Designing a minibinder against an Alistipes cupin domain protein

The starting design was a 79-residue minibinder that rested its third strand and nearby loops against loops of its target, a cupin domain protein from Alistipes. All structures here were predicted, and every outcome was computed from them rather than measured.

Target sequence: MSRNPLRELRGDPGGESGGVVSADSREARTGSTTIVDTSESWDGTALPSYPAGTPRITILRITIAPGERLAMHRHPVINAGVVLQGELTVVAENGLSKTFSAGSGIVELVNTFHYGENQGTVPVDLVMFYAGGADLPLSVKR

Starting binder sequence: MMVRTEPAPDGLDIYVVVEEIEDEPGWYDSDAYVWDNDLGEYVLVVHVIQLQRDPEAAAENAFEQARQAVEARRRRLGL

The two are predicted to dock like this:
Amino acid sequence: MSRNPLRELRGDPGGESGGVVSADSREARTGSTTIVDTSESWDGTALPSYPAGTPRITILRITIAPGERLAMHRHPVINAGVVLQGELTVVAENGLSKTFSAGSGIVELVNTFHYGENQGTVPVDLVMFYAGGADLPLSVKR
Amino acid sequence: MMVRTEPAPDGLDIYVVVEEIEDEPGWYDSDAYVWDNDLGEYVLVVHVIQLQRDPEAAAENAFEQARQAVEARRRRLGL
């Protein structure tokens, strides 16, 4: 229920309202924000086509403790996600690397060997989407 | 190297292999393999990319991933 807008337009001379409250602490607003929108993995390489046949969607919640890393691996399928906590550093086999902070989207390398690590002191927590097919593994180790 | 096994539904067995990483002492790598006793062959290789500081934790993580892979396979095959 809105206030009378004509009253507002008349320049209310004593227009103080109650105490000031930050809008972002009180109300959720229906809307959207783009986290990632790309046809490339984070290294700038063009993504492959989605697999033919019946799709297979997998979502993983992944945690990496401080000072820990994942094994060197590759993904035969497109995968992308969002870092929820901490800073994830991804290192490709050619030495290229990128660090992703909480709130950042990541479009991971496809068919290129890499590993993720947590060089920080806060746990890394992320959600990863895999756009796969029935006979495709999510990850393959060396 | 540590090898563990547990049974799984539909005549399957899960084998987990855990190894300490040569270049990173105190870190353990693992993988799981699913054997079909009726076919006499491995039907899944489960690549586990999580490394662990404890070999028993590595084995349990690998088993959990393999159990999930077996369950997903059952759904895909209509078992």
């Amino acid at each position: 229920m809105s206030r009378n807008p004509l009253r507002e337009l008349r320049g209310d001379p004593g227009g103080e309202s109650g105490g000031v409250v930050s809008a972002d602490s009180r109300e959720a607003r229906t809307g959207s924000t783009t986290i990632v929108d790309t046809s490339e993995s984070w290294d700038g390489t063009a993504l492959p086509s989605y697999p033919a046949g019946t799709p297979r969607i997998t979502i993983l919640r992944i945690t990496i403790a401080p000072g820990e890393r994942l094994a060197m691996h590759r993904h035969p399928v497109i995968n992308a996600g969002v870092v929820l906590q901490g800073e994830l550093t991804v290192v490709a086999e050619n030495g290229l690397s990128k660090t992703f902070s909480a709130g950042s989207g990541i479009v991971e390398l496809v068919n290129t060997f890499h590993y993720g690590e947590n060089q920080g002191t806060v746990p890394v927590d992320l959600v990863m989407f895999y756009a796969g097919g029935a006979d495709l593994p999510l990850s393959v180790k060396r | 190297m540590m090898v563990r096994t547990e049974p799984a539904p539909d005549g399957l067995d899960i084998y987990v292999v855990v190894e300490e990483i040569e270049d990173e002492p105190g870190w353990y790598d693992s993988d799981a393999y699913v054997w079909d006793n009726d076919l006499g062959e491995y039907v899944l290789v489960v690549h586990v990319i999580q490394l662990q500081r404890d070999p028993e934790a590595a084995a349990e993580n690998a088993f959990e991933q393999a159990r999930q892979a077996v369950e997903a396979r059952r759904r895909r095959l209509g078992l």

Much of the interface surrounded target K141. Binder D29 and D31 formed salt bridges with it, while the backbones of binder S30 and V48 hydrogen-bonded to it. Binder H47 bonded to the lysine's backbone and lay against target S139 and V140. Binder I49 touched target L70, H73 and K141 and shared a main-chain hydrogen bond with A71, and binder L51 covered target R69, L70 and A71. Further out, binder E24 paired with target R69, and binder W27 leaned on target E68. From the helix, binder R76 touched target A134 and approached the similarly charged R56.

The first variant, V48E, ranked far lower than the start, which remained the baseline. The loop valine had bonded to target K141 through its backbone, and with glutamate no reliable pose emerged. An acid near a lysine looks attractive, but it may have disturbed the loop that presented this backbone.

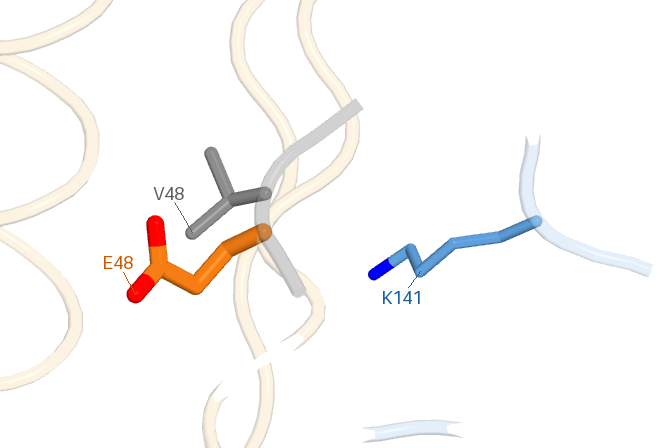
V48E laid onto the earlier pose, with the old side chain gray, the new one orange and target K141 blue. Only one of the repeated predictions is pictured each time, with dashes for its possible hydrogen bonds; the text counts only contacts that most of the models share.

H47Q/A59V ranked higher and became the baseline. Binder Q47 kept the hydrogen bond to the backbone of target K141, and its packing shifted from S139 and V140 to V140 and K141. Helix position 59 had no lasting target contact before or after. A flexible amide may have fitted better than the ring, or valine may have steadied the binder's fold, but neither swap was tested alone.

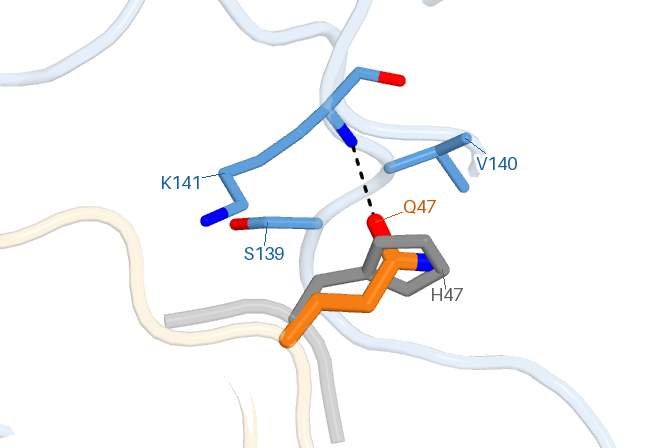
H47Q beside target S139, V140 and K141.

L51H was expected to hurt greatly. Leucine had lain along target R69, L70 and A71, whereas the histidine variant could not be placed with confidence. A flat, polar ring probably suited that surface less well than a branched hydrocarbon.

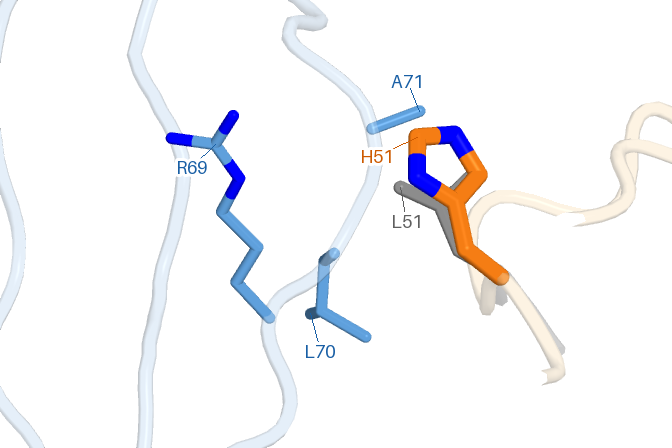
L51H with target R69, L70 and A71.

With D54S the design ranked higher, and the swap was carried forward. Neither aspartate nor serine made steady contact with the target from this loop position, so the contacts did not explain the gain. An effect on the binder's own loop shape or charge was possible.

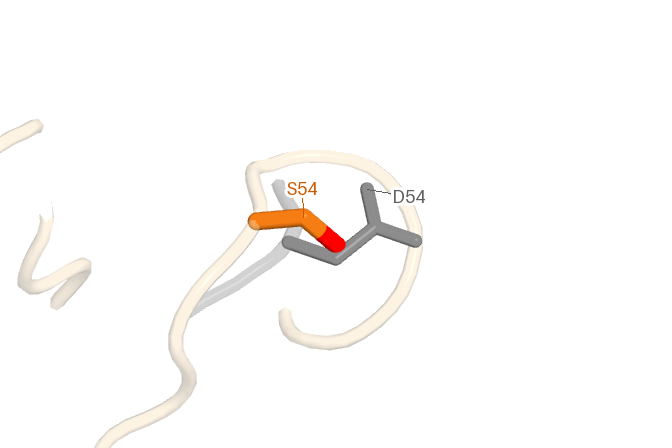
D54S, with no target residue close enough to draw.

The paired swap D29W/L51E ranked far below the baseline and gave no dependable pose. It removed the strand's D29 salt bridge to target K141 and put a charge where leucine had covered target R69 through A71. Either change could have been enough.

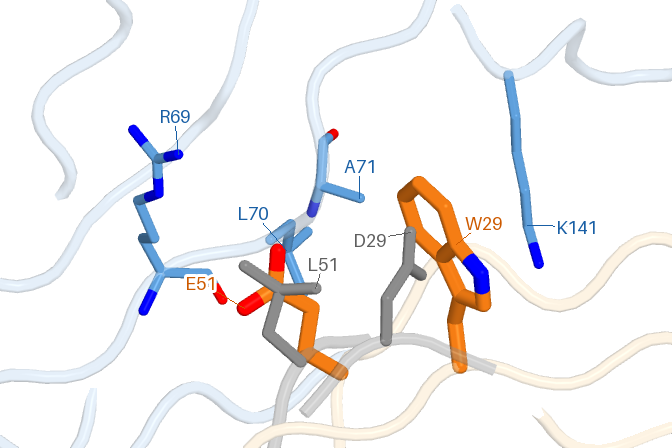
D29W/L51E with target R69, L70, A71 and K141.

D29E/S30K also ranked much lower. Binder E29 still formed a salt bridge with target K141, and the backbone of binder K30 still bonded to it, so no lost contact accounted for the drop. The longer acid may have fitted awkwardly, or the added positive charge may have been unwelcome near the target's lysine.

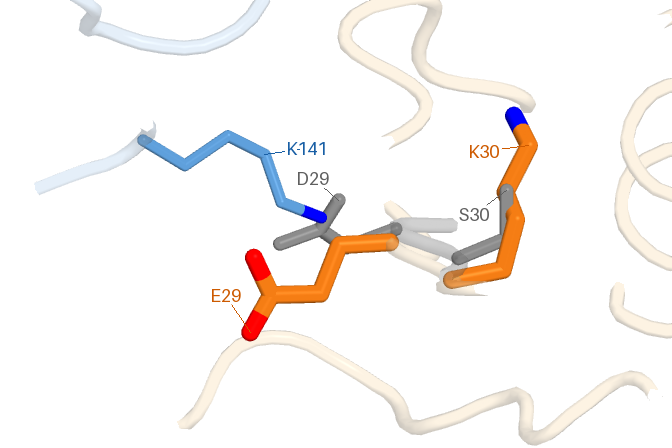
D29E/S30K beside target K141.

Reversing a charge with D31K was expected to hurt badly. Aspartate had reached from the third strand to pair with target K141, and with lysine the binder's placement became uncertain. The likely cause was that attraction had turned into repulsion.

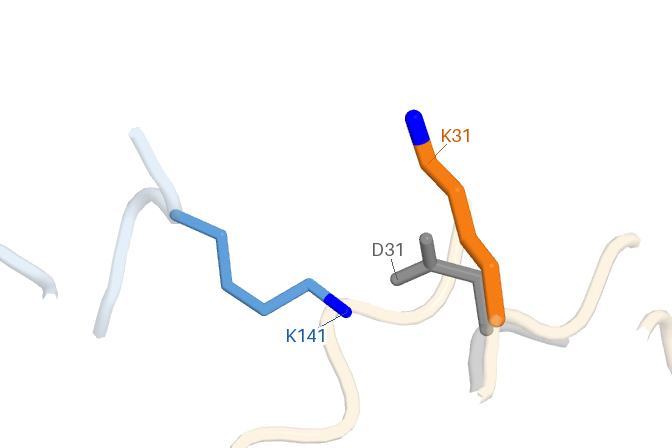
D31K and target K141.

R76W sent the design far down the ranking. In the baseline this helix arginine rested against target R56 despite their shared charge. Tryptophan removed that apparent conflict, yet left no convincing pose. Perhaps the site needed a flexible, polar side chain and could not accommodate a rigid ring system.

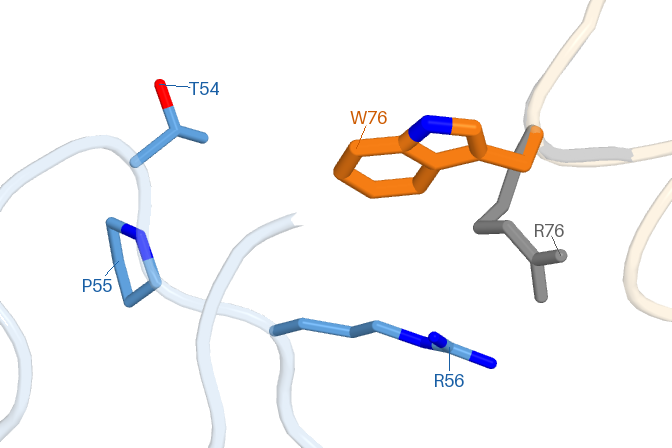
R76W laid onto the earlier pose, near target T54, P55 and R56.

V48T ranked far lower than the baseline. The backbone bond to target K141 survived, and binder I49 gained contact with target L70, but binder Q47 lost its packing against target V140. Threonine is nearly valine's shape, so this result, together with V48E, suggested that the position needed a nonpolar side chain to set the loop.

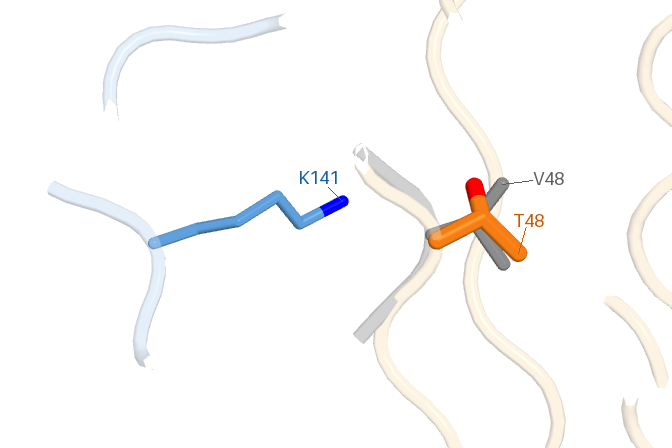
V48T next to target K141.

L51D was expected to do considerable harm. Leucine's contacts with target R69, L70 and A71 gave way to an unsettled complex. Although R69 offered a positive charge nearby, a short acid that is costly to bury apparently could not replace hydrophobic packing.

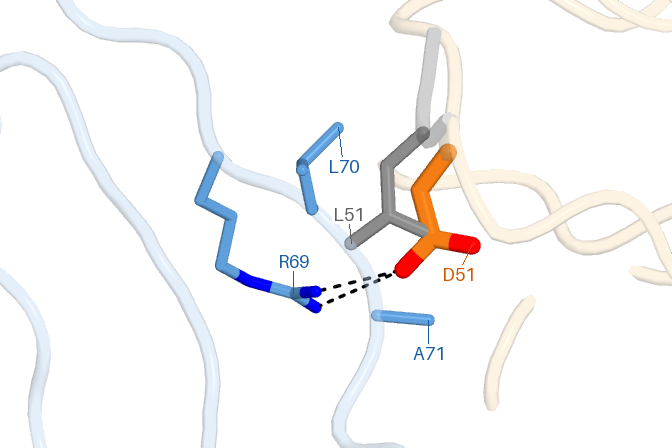
L51D alongside target R69, L70 and A71.

The E24K variant ranked much lower. The loop's salt bridge with target R69 became a close approach of positive charges, the most plausible cause of the fall. Elsewhere, binder I49 picked up contact with target L70, while binder R76 stopped packing against target R56.

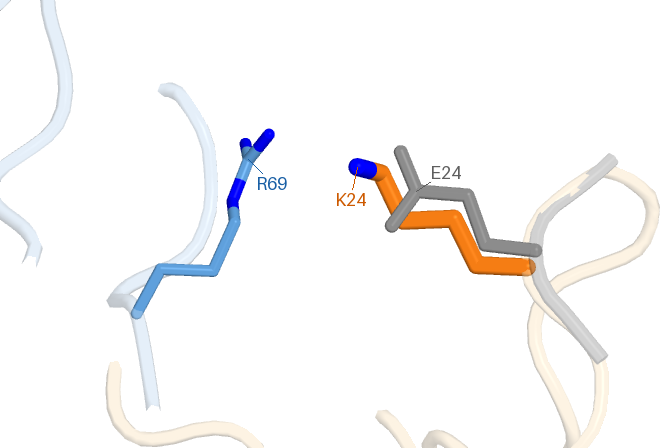
E24K with target R69.

R53E likewise fell far below the baseline. The binder's loop arginine had lain against target E68, and the variant had no trustworthy pose. Placing one glutamate beside another probably introduced repulsion, even though the original contact had not been a salt bridge.

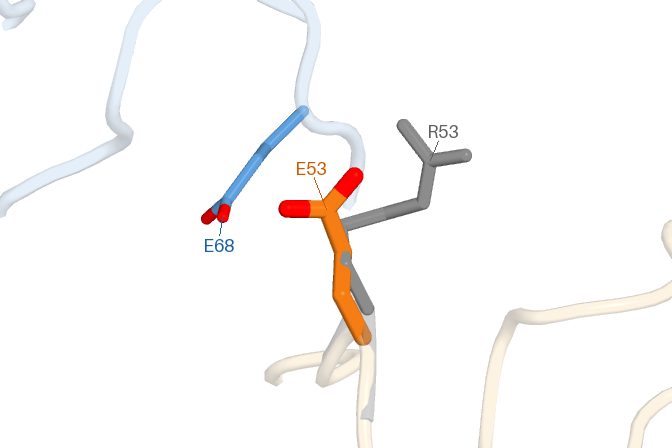
R53E beside target E68.

Together, Q47M/I49S were expected to hurt severely, and the pose became unreliable. Binder Q47 had touched target V140 and K141 and bonded to the latter's backbone, a bond that a methionine side chain is poorly equipped to make. Binder I49 had nestled against target H73 and K141 while pairing backbones with A71, and serine offered much less nonpolar surface. The effects could not be separated.

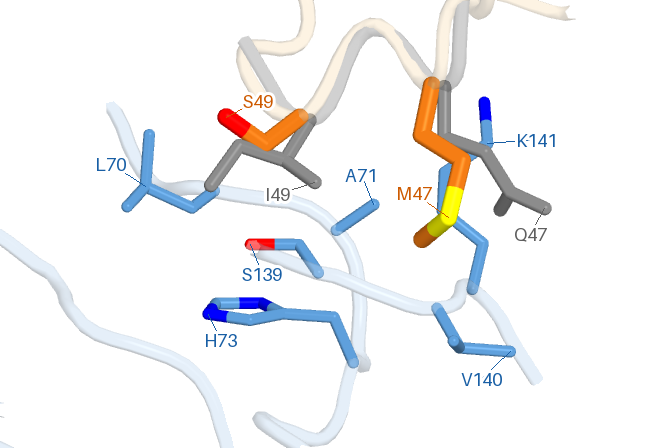
Q47M/I49S laid onto the earlier pose, with target L70, A71, H73, S139, V140 and K141.

L51V ranked far lower. Valine kept the hydrophobic character of the residue facing target R69 through A71, yet the binder found no clear position. Hydrophobicity alone therefore seemed insufficient: valine is shorter and branches closer to the backbone, so it may have lacked leucine's reach.

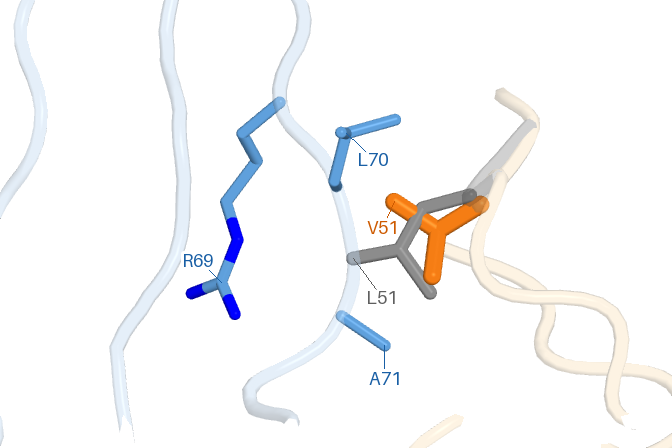
L51V near target R69, L70 and A71.

S30Q/D31E ranked lower, though less drastically. Binder Q30 retained the backbone bond to target K141, but E31 only grazed the lysine with which D31 had formed a salt bridge, and binder Q47 no longer packed against it. The acid's length may have mattered, although the swap at position 30 could have contributed.

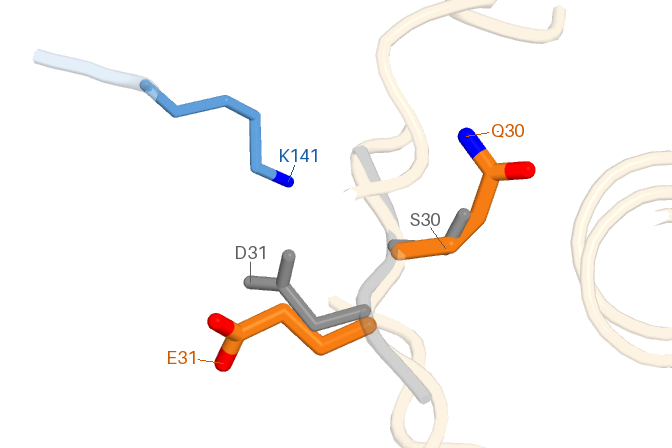
S30Q/D31E with target K141.

Q50V was expected to hurt substantially. Both glutamine and valine touched target L70 from this loop position, and the contact that disappeared lay elsewhere, between binder R76 and target R56. The contacts offered little explanation, though a short, branched side chain might have altered how the binder sat.

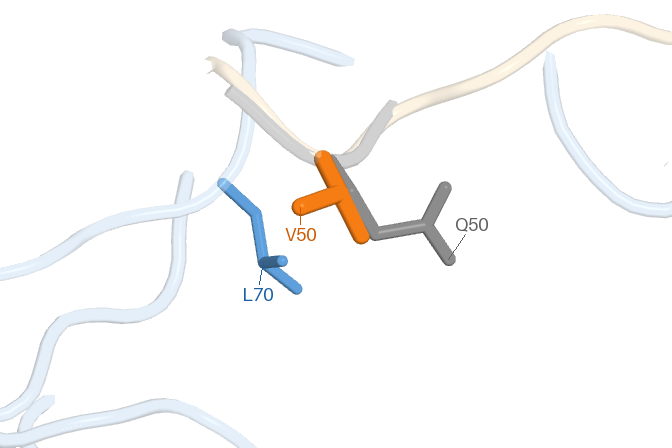
Q50V beside target L70.

At the same position, Q50Y was expected to help, and it joined the baseline. Tyrosine maintained the contact with target L70, and binder I49 now packed against that leucine too. A long aromatic side chain may have covered this hydrophobic area more fully than either glutamine or valine.

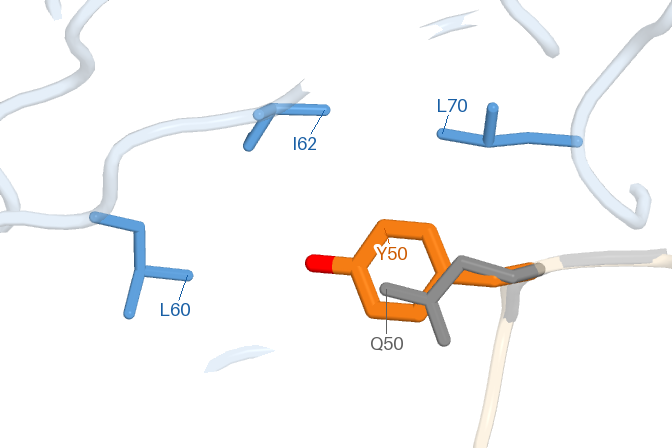
Q50Y with target L60, I62 and L70.

L51A ranked far beneath this new baseline. Trimming leucine to a methyl group removed most of the side chain that had met target R69, L70 and A71, and no credible pose remained. As with the other swaps here, both leucine's shape and its nonpolar character appeared to matter.

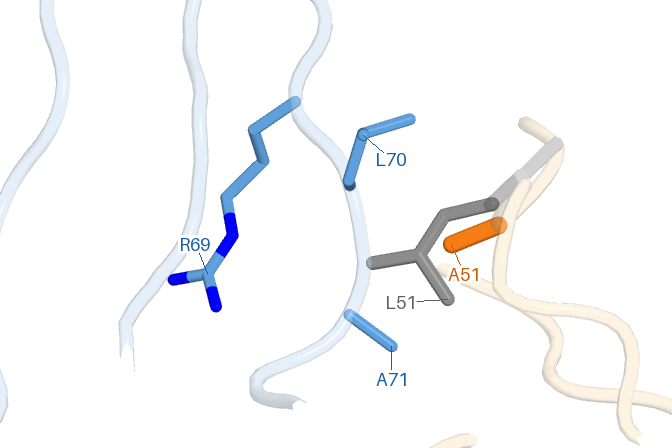
L51A next to target R69, L70 and A71.

The best design overall carried H47Q/Q50Y/D54S/A59V. It ranked far higher than the start, and its interface was predicted with confidence.

Final binder sequence: MMVRTEPAPDGLDIYVVVEEIEDEPGWYDSDAYVWDNDLGEYVLVVQVIYLQRSPEAAVENAFEQARQAVEARRRRLGL

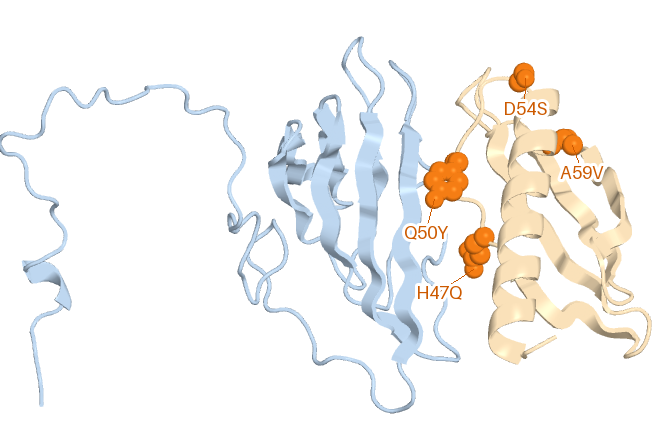
The whole final complex, with the target pale blue, the binder pale orange and side chains that differ from the start as orange spheres.

The predictions favored a binder that surrounded target K141 with short acids at D29 and D31 and backbone hydrogen bonds from S30 and V48, with position 48 kept nonpolar. Along target R69 through H73, they favored closely fitted packing from binder I49, an aromatic Y50 and, specifically, leucine at 51. Around this center they preferred complementary charges, with binder E24 facing target R69 and binder R53 kept in the loop near target E68, and they preferred arginine to tryptophan at binder position 76. Serine at 54 was favored without a steady contact, and the hydrogen-bonding Q47 was favored in combination with V59.

The changes to avoid, by these predictions, were charge reversals at binder positions 24, 31 and 53, polar residues at 48, valine at 50, and smaller or more polar residues at 51. Longer side chains at 29 through 31, and methionine at 47 with serine at 49, were also disfavored, although that evidence came from paired swaps.